The surface that this nanobody covers on Xenopus intestinal fatty acid-binding protein is a stretch of β-sheet and its adjoining loops, where hydrophobic side chains lie among polar and charged ones. Every structure and every effect on binding described here is computed, not measured.

Target sequence: MAFDGTWKVDRSENYEKFMEVMGVNIVKRKLGAHDNLKVIIQQDGNNFTVKESSTFRNIEIKFTLAQPFEYSLADGTELNGAWFLQDNQLLGTFTRKDNGKVLQTTRQIIGDELVQTYEYEGTESKRIFKRG

Starting nanobody: QVQLAESGGGLVQPGGSLRLSCSASGGIPIGPIAGWYRQAPGKQRELVASILSYRIIYTNYADSVKGRFTISRDNVEKRVYLEMNNLKPEDTAVYYCNALVKKDFYWGQGTQVTVSS

Structure prediction before any mutation:
Amino acid sequence: MAFDGTWKVDRSENYEKFMEVMGVNIVKRKLGAHDNLKVIIQQDGNNFTVKESSTFRNIEIKFTLAQPFEYSLADGTELNGAWFLQDNQLLGTFTRKDNGKVLQTTRQIIGDELVQTYEYEGTESKRIFKRG
Amino acid sequence: QVQLAESGGGLVQPGGSLRLSCSASGGIPIGPIAGWYRQAPGKQRELVASILSYRIIYTNYADSVKGRFTISRDNVEKRVYLEMNNLKPEDTAVYYCNALVKKDFYWGQGTQVTVSS
């Protein structure tokens, strides 16, 4: 499947500002700005397994497209949401449990890169991954 | 406590149509993610249709209902609908709404749909 494989973050755009708007404290933001995030994606039909490896943690996330699940961000922010797949783009929409506000994220293959976008309260960010 | 309520179920002949509706208690708006699930006797609950309404609208359907069922959302009334057309006996099940309301997902109590042949 198009998303399958090992992806390592190569560069980020506006990510520290995004973390600030999300309420991440300055110590965690500085750590996040230099994080060597790796994601391993495995798709089996509508079922995804995503293993995240970073400075903050190693976790495995399993979800089924269009079905709700819970997810915790590395800073401890709890989310409820789901991933959808349309036009070869993954669209994740999540609501924060602490305030009800919406985080939207996408994953898309552009060329040889996995581009993950984030939007929260009008602030946009990107993290761009290369195969590794 | 937030509660979801389904309506519109009933007994219908094969080929008939029904419209299910889902709303949250107290007039609370349903959030950007909602779906309809069904459970027939002796079977596991399965996703029938889901809708994401945030900036743009995305929908997803089980293969068995594509072209016959339509999920939609009325933002004015804060409801989610399932239009079911050309119903078949195999569509007989209890139908459940699942939706994000405020910051959590909730399930409704279910509404029976029976397609008799």
């Amino acid at each position: 499947m198009a998303f399958d494989g090992t992806w390592k973050v190569d560069r980020s755009e506006n990510y520290e500002k995004f973390m600030e708007v999300m309420g991440v404290n300055i110590v965690k933001r500085k750590l996040g700005a230099h994080d060597n995030l790796k994601v391993i994606i495995q798709q089996d039909g509508n079922n995804f397994t995503v293993k995240e490896s970073s400075t903050f943690r190693n976790i495995e996330i399993k979800f089924t497209l269009a079905q709700p699940f819970e997810y915790s961000l590395a800073d401890g922010t709890e989310l409820n949401g789901a991933w959808f797949l349309q036009d070869n783009q993954l669209l994740g929409t999540f609501t924060r449990k602490d305030n009800g506000k919406v985080l939207q994220t996408t994953r898309q293959i552009i060329g040889d890169e996995l581009v993950q976008t984030y939007e929260y309260e009008g602030t946009e960010s990107k993290r761009i991954f290369k195969r590794g | 406590q937030v509660q979801l309520a389904e309506s519109g179920g009933g007994l219908v002949q094969p080929g008939g149509s029904l419209r299910l509706s889902c709303s949250a208690s107290g007039g609370i708006p349903i959030g950007p993610i909602a779906g309809w699930y069904r459970q027939a006797p002796g079977k596991q609950r399965e996703l029938v249709a889901s809708i994401l309404s945030y900036r743009i609208i995305y929908t997803n359907y089980a293969d068995s209902v594509k072209g016959r069922f339509t999920i939609s959302r009325d933002n004015v009334e804060k409801r989610v609908y399932l239009e079911m057309n050309n119903l078949k006996p195999e569509d007989t099940a209890v139908y459940y709404c699942n939706a994000l309301v405020k910051k959590d997902f909730y399930w409704g109590q279910g509404t029976q749909v029976t397609v008799s042949s």

Residues are numbered sequentially along each chain, not by an antibody scheme. At the start, the binder's CDR1 sets Ile33 against target Gly81, Ala82 and Thr93. CDR2 covers target Phe84, Leu91 and Val102 and reaches Glu119, while CDR3 lies across target Pro68, Asn80 and Lys97.

Trial 1 mutates binder Tyr54 to Leu in CDR2, where the tyrosine rests on target Val102 and Gln104. The mutation is predicted to be unfavorable for binding. No reliable bound arrangement emerges, so it is only an inference that leucine cannot replace the broad ring.

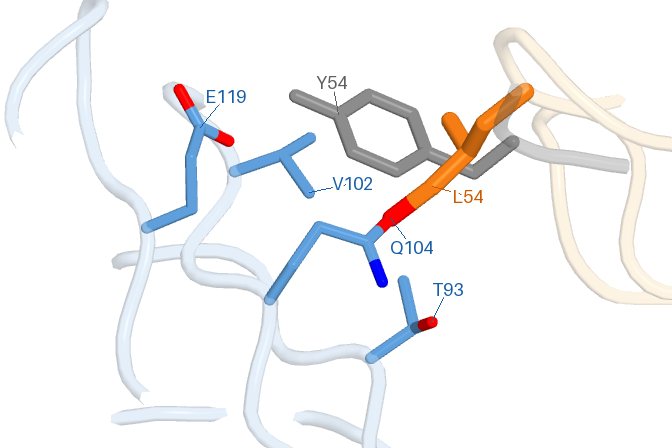
Tyr54 to Leu, with the old side chain in gray, the new one in orange, and target Thr93, Val102, Gln104 and Glu119 in blue. Here and below, any dashes link polar atoms that lie close in one sampled model; the text goes by what most predictions agree on, which may be fewer bonds.

Trial 2 changes the same Tyr54 to Thr, offering target Val102 and Gln104 a short side chain that still has a hydroxyl. The binder is expected to be looser than the starting design, and again its placement is uncertain. A hydroxyl without the ring's reach seems insufficient, and Tyr54 stays.

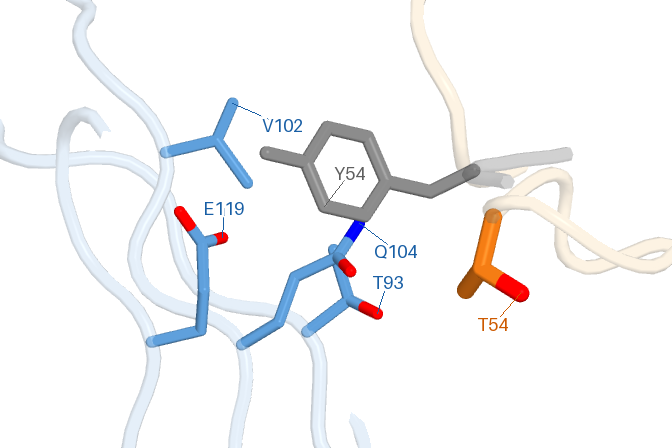
Tyr54 to Thr, beside target Thr93, Val102, Gln104 and Glu119.

Trial 3 combines Ile33 to Asn with Arg55 to Tyr. The isoleucine covers target Gly81, Ala82 and Thr93, and the arginine, in CDR2, forms a salt bridge with target Glu119. The model suggests that the pair hinders recognition of the target, and it cannot dock the binder with confidence. Losing either the nonpolar contact or the charge pair could be responsible.

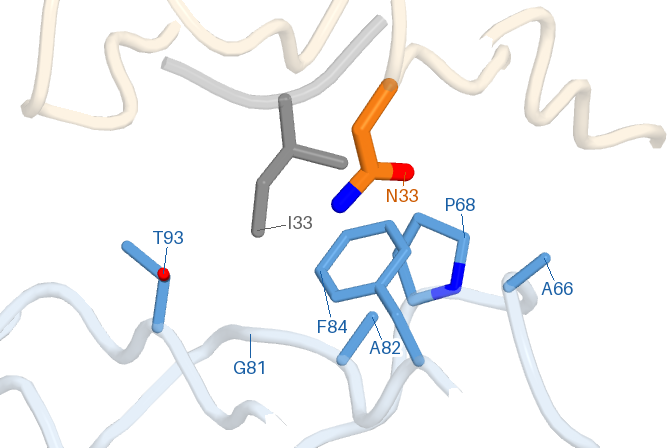
Ile33 to Asn, near target Gly81, Ala82, Phe84 and Thr93.

Trial 4 mutates Lys103 to Ser in CDR3. The lysine lies against target Lys97 and hydrogen bonds to that residue's backbone, while its own backbone bonds to target Asn80. The mutation is predicted to be strongly favorable for binding and is carried forward. Serine keeps the Asn80 bond and still touches Lys97. Elsewhere, binder Tyr54 gains target Thr93, and binder Ser50 loses target Phe84. A plausible reason for the gain is relief of repulsion between neighboring positive charges.

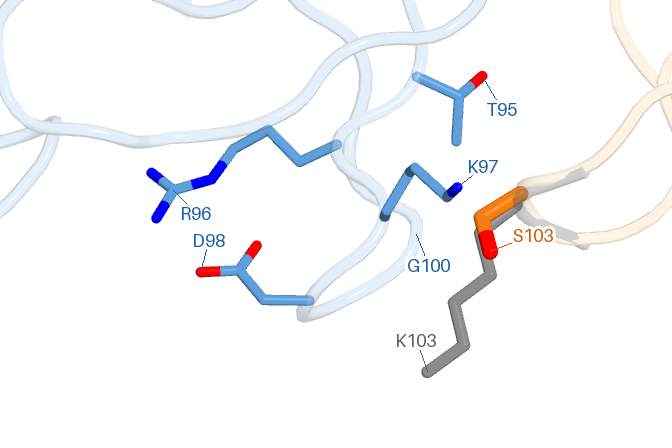
Lys103 to Ser, beside target Thr95, Arg96 and Lys97.

Trial 5 changes Ile56 to Lys, at a CDR2 position with no lasting contact with the target. The binder is expected to be tighter than the best design so far, and Lys56 is kept. The lysine makes no consistent contact either, so the contacts do not explain the gain.

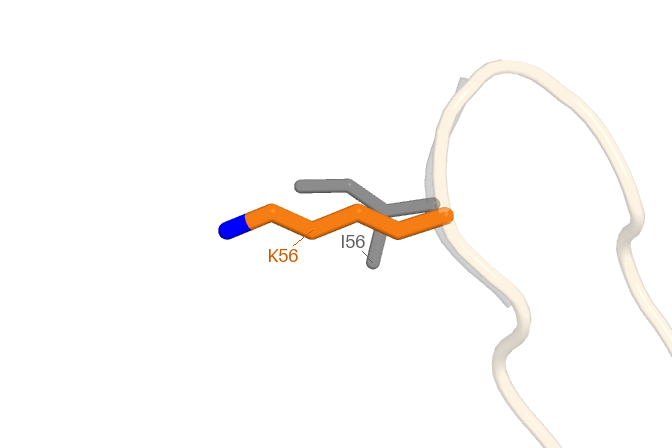
Ile56 to Lys, with no target residue close enough to be drawn.

Trial 6 mutates Arg55 to Val, replacing the salt bridge partner of target Glu119. The model suggests that this greatly hinders recognition. Valine only grazes target Gln104, and binder Tyr54 loses target Thr93. The arginine's charge and reach probably anchor this part of CDR2, and it stays.

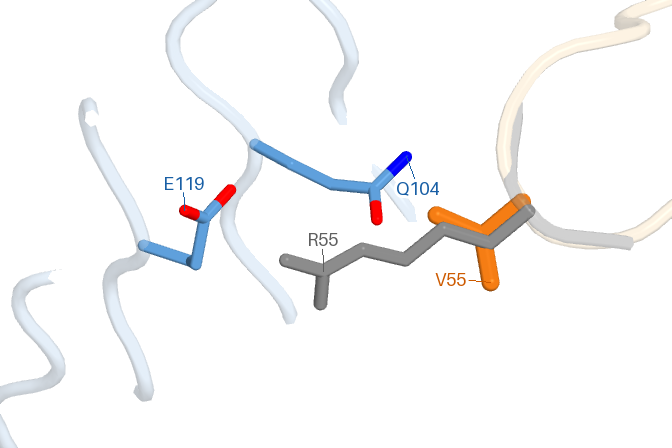
Arg55 to Val, with target Gln104 and Glu119.

Trial 7 changes Asn98 to Trp in CDR3, where the asparagine just brushes target Pro68. The mutation is predicted to be unfavorable and is set aside. Tryptophan does settle on Pro68, and binder Tyr37 and Ser50 gain hydrogen bonds to target Gln67 and the Ala66 backbone, respectively. However, binder Tyr54 loses a hydrogen bond to target Glu119. These mixed changes give no clear explanation.

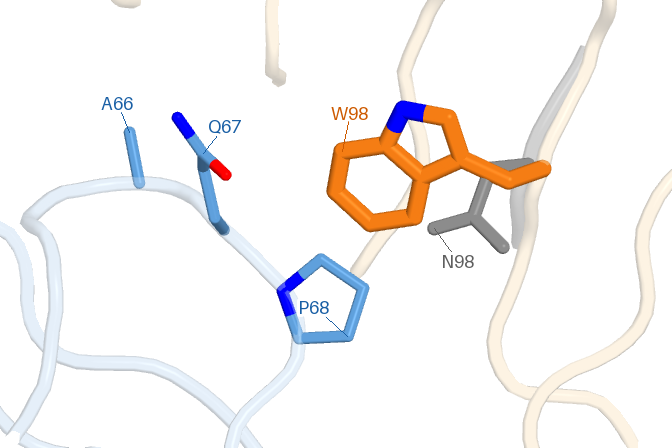
Asn98 to Trp, beside target Ala66, Gln67 and Pro68.

Trial 8 pairs Pro32 to Ile in CDR1 with Asn98 to Trp. The proline touches target Thr93, and the asparagine skims target Pro68. The binder is expected to be tighter than the best design so far, and both mutations are carried forward. Ile32 meets target Val102, and Trp98 covers target Gln67 and Pro68. Binder Ser50 and Trp107 also engage that loop, while binder Ile33, Tyr54 and Ser103 give up some contact. Since Trp98 alone was unfavorable, Ile32 makes the difference in this setting, perhaps through hydrophobic packing or a less constrained backbone.

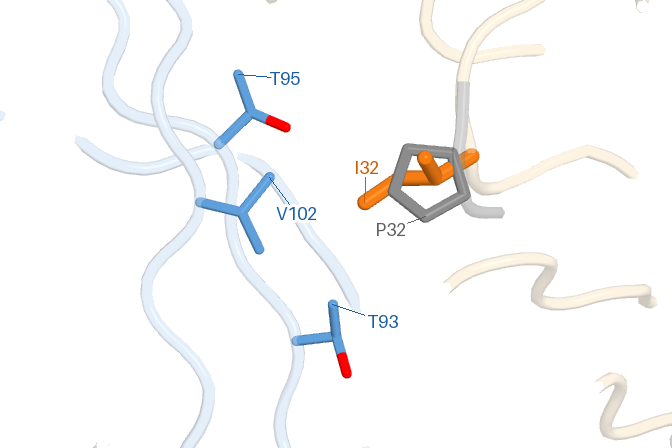
Pro32 to Ile, with target Thr93, Thr95 and Val102.

Trial 9 combines Ser50 to Phe in CDR2 with Ser103 to Ile. Ser50 sits against target Ala66 and Phe84 and hydrogen bonds to the Ala66 backbone, while Ser103 bonds to target Asn80 and the Arg96 backbone. The model suggests that the pair greatly hinders recognition, and neither is kept. Phe50 retains only Phe84, and Ile103 trades the Arg96 bond for contact with target Thr95 and Lys97. Binder Ile33 leaves target Gly81 and Ala82, and binder Leu47 leaves target Gln67. Crowding is plausible, though this trial cannot assign it to either mutation.

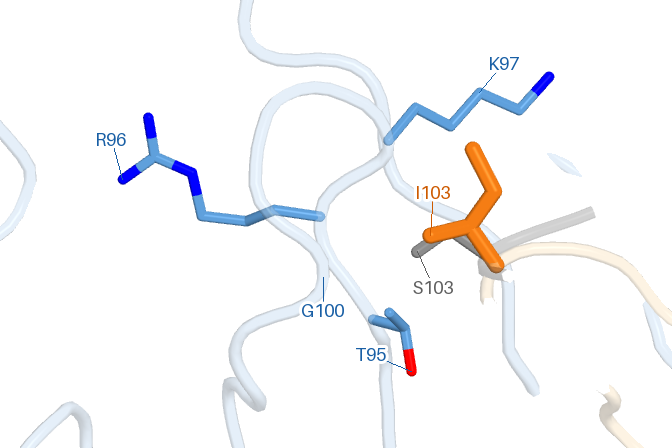
Ser103 to Ile, near target Thr95, Arg96 and Lys97.

Trial 10 mutates Leu52 to Tyr in CDR2, where the leucine nestles against target Phe84 and Thr93. The mutation is predicted to be strongly unfavorable, and no dependable complex is obtained. A rigid ring with a polar tip may not fit this space.

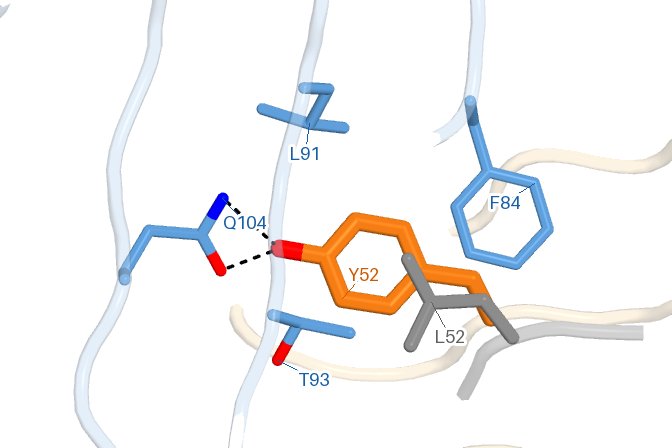
Leu52 to Tyr, among target Phe84, Leu91, Thr93 and Gln104.

Trial 11 changes that same Leu52 to Met, together with Asp104 to Phe in CDR3. The aspartate hydrogen bonds to target Asn80 and forms a salt bridge with target Lys97. Predicted binding is on par with the best design so far, which stands. Methionine preserves the contacts with target Phe84 and Thr93, probably because it is flexible and nonpolar. Phe104 leans on Lys97 and binder Leu100 gains target Thr95, which may offset the lost polar bonds.

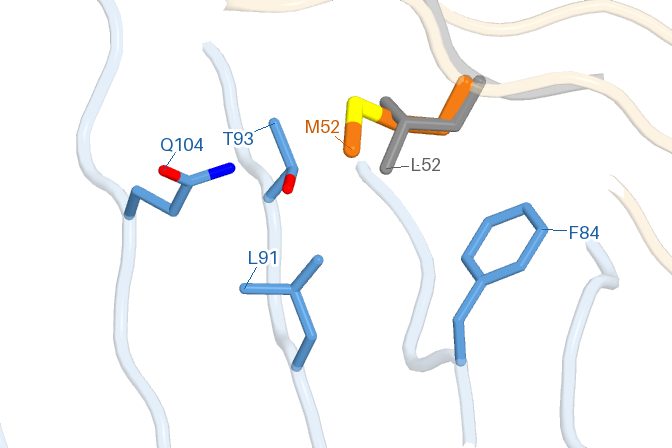
Leu52 to Met, among target Phe84, Leu91, Thr93 and Gln104.

Trial 12 mutates Trp98 to Phe, shrinking the ring that covers target Gln67 and Pro68. The model suggests that recognition is essentially unaffected, and Trp98 stays. Phenylalanine holds only Pro68, and binder Ser50 loses target Phe84. The smaller ring apparently supplies enough surface.

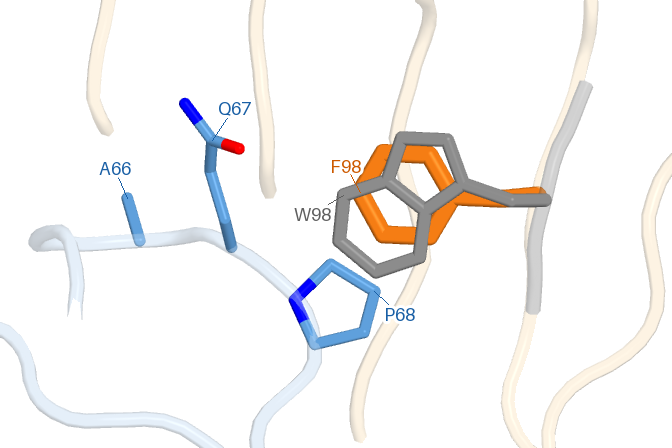
Trp98 to Phe, beside target Ala66, Gln67 and Pro68.

Trial 13 changes Asp104 to Asn, removing the charge from the partner of target Asn80 and Lys97. The mutation is predicted to be neutral for binding and is not adopted. Asparagine makes only glancing contact with those residues, which suggests that the salt bridge contributes little.

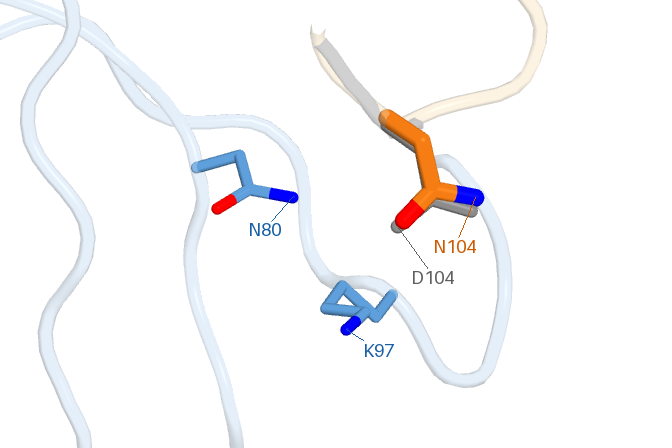
Asp104 to Asn, with target Asn80 and Lys97.

Trial 14 combines Ser50 to Phe with Ile51 to Val. The serine contacts target Ala66 and Phe84, whereas the isoleucine scarcely reaches Phe84. The binder is expected to be much looser than the best design so far. Phe50 loses Ala66, Val51 has no stable contact, and binder Ile33 and Leu47 lose the same partners as in trial 9. The repeated pattern points to the shared Phe50.

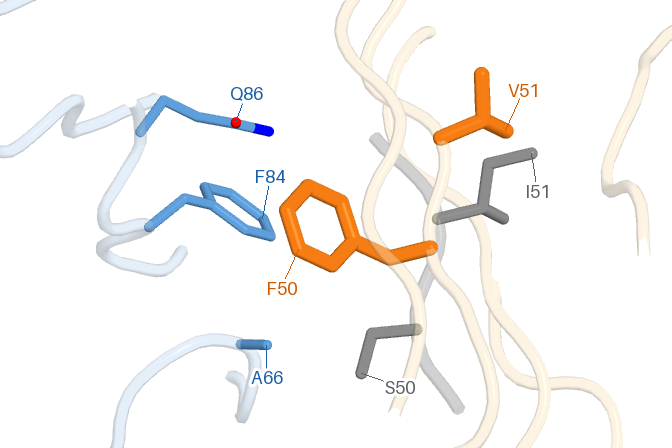
Ser50 to Phe and Ile51 to Val, near target Ala66, Phe84 and Gln86.

Trial 15 mutates only Ser50 to Tyr, again replacing the residue bonded to the backbone of target Ala66. The model suggests that this greatly hinders recognition. Tyrosine touches target Ala66, Phe84 and Gln86 and hydrogen bonds to Gln86, but the Ala66 bond disappears. Once more binder Ile33 leaves target Gly81 and Ala82, and binder Leu47 leaves target Gln67. A large ring here seems to make its own contacts at the expense of its neighbors, so Ser50 stays.

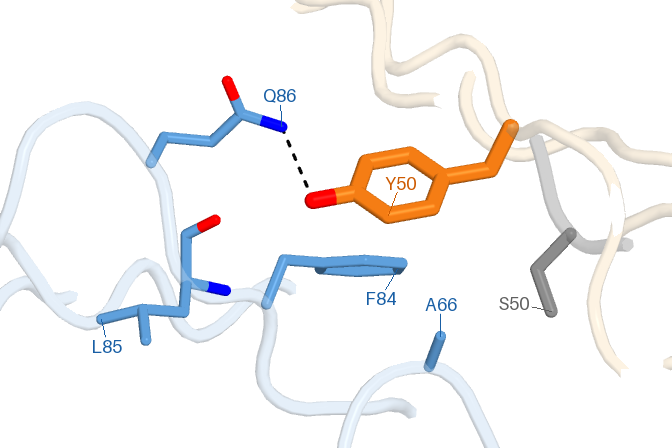
Ser50 to Tyr, near target Ala66, Phe84 and Gln86.

Trial 16 pairs Tyr58 to Phe in CDR2 with Ser103 to Thr. The tyrosine lies on target Phe84, Gln86 and Leu91, and the serine bonds to target Asn80 and the Arg96 backbone. The pair is predicted to be neutral and is not kept. Phe58 retains Gln86 and Leu91, while Thr103 keeps the Asn80 bond and exchanges Arg96 for target Thr95 and Lys97. Unless the effects cancel, both conservative changes are tolerated.

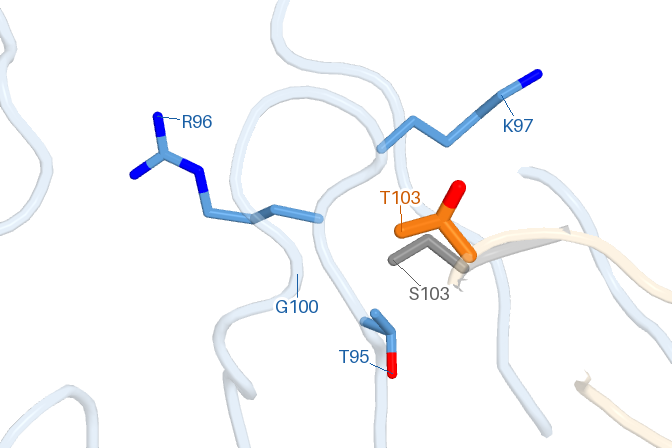
Ser103 to Thr, beside target Thr95, Arg96 and Lys97.

Trial 17 changes Ser103 to His, placing a ring where the serine bonds to target Asn80 and Arg96. Predicted binding is level with the best design so far, and Ser103 remains. Histidine keeps the backbone bond to Asn80, bonds to the backbone of target Lys97, and touches target Lys97, Asn99 and Gly100. Because histidine is larger than serine but mostly uncharged, the original lysine's drawback was more likely charge than size.

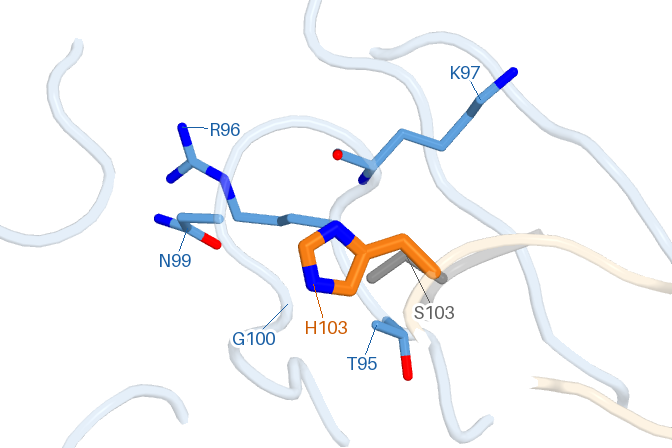
Ser103 to His, beside target Arg96, Lys97, Asn99 and Gly100.

The best design overall comes from trial 8 and carries Pro32 to Ile, Ile56 to Lys, Asn98 to Trp and Lys103 to Ser. It is predicted to bind far better than the start, with a confidently modelled interface.

Final nanobody: QVQLAESGGGLVQPGGSLRLSCSASGGIPIGIIAGWYRQAPGKQRELVASILSYRKIYTNYADSVKGRFTISRDNVEKRVYLEMNNLKPEDTAVYYCWALVKSDFYWGQGTQVTVSS

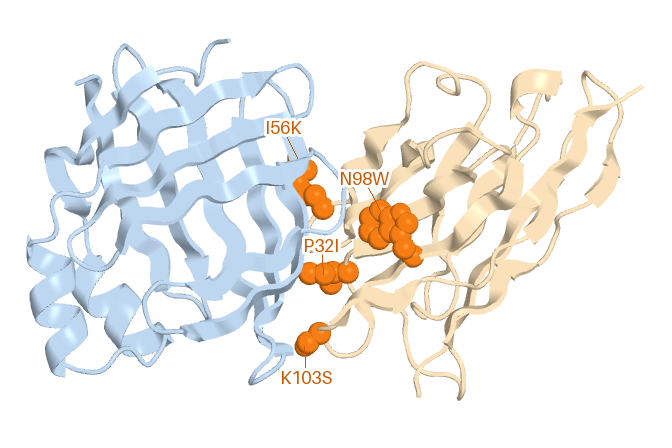
The whole final complex, with the target in pale blue, the binder in pale orange and the side chains that differ from the start as orange spheres.

On this target, the predictions favor an interface built around the binder's CDR2: a small Ser50 against target Ala66, leucine or methionine at 52 against target Phe84, Tyr54 over target Val102 and Gln104, and Arg55 paired with target Glu119. Around that core, they favor nonpolar Ile32 and Ile33 on the sheet and an uncharged residue at binder position 103, beside target Lys97. With Ile32 present, either tryptophan or phenylalanine at binder position 98 serves against target Pro68. Binder Lys56 is favored for no evident structural reason, and binder position 104 is permissive. In the binder, the predictions argue against aromatic rings at 50, tyrosine at 52, leucine or threonine at 54, loss of the arginine at 55, and lysine at 103.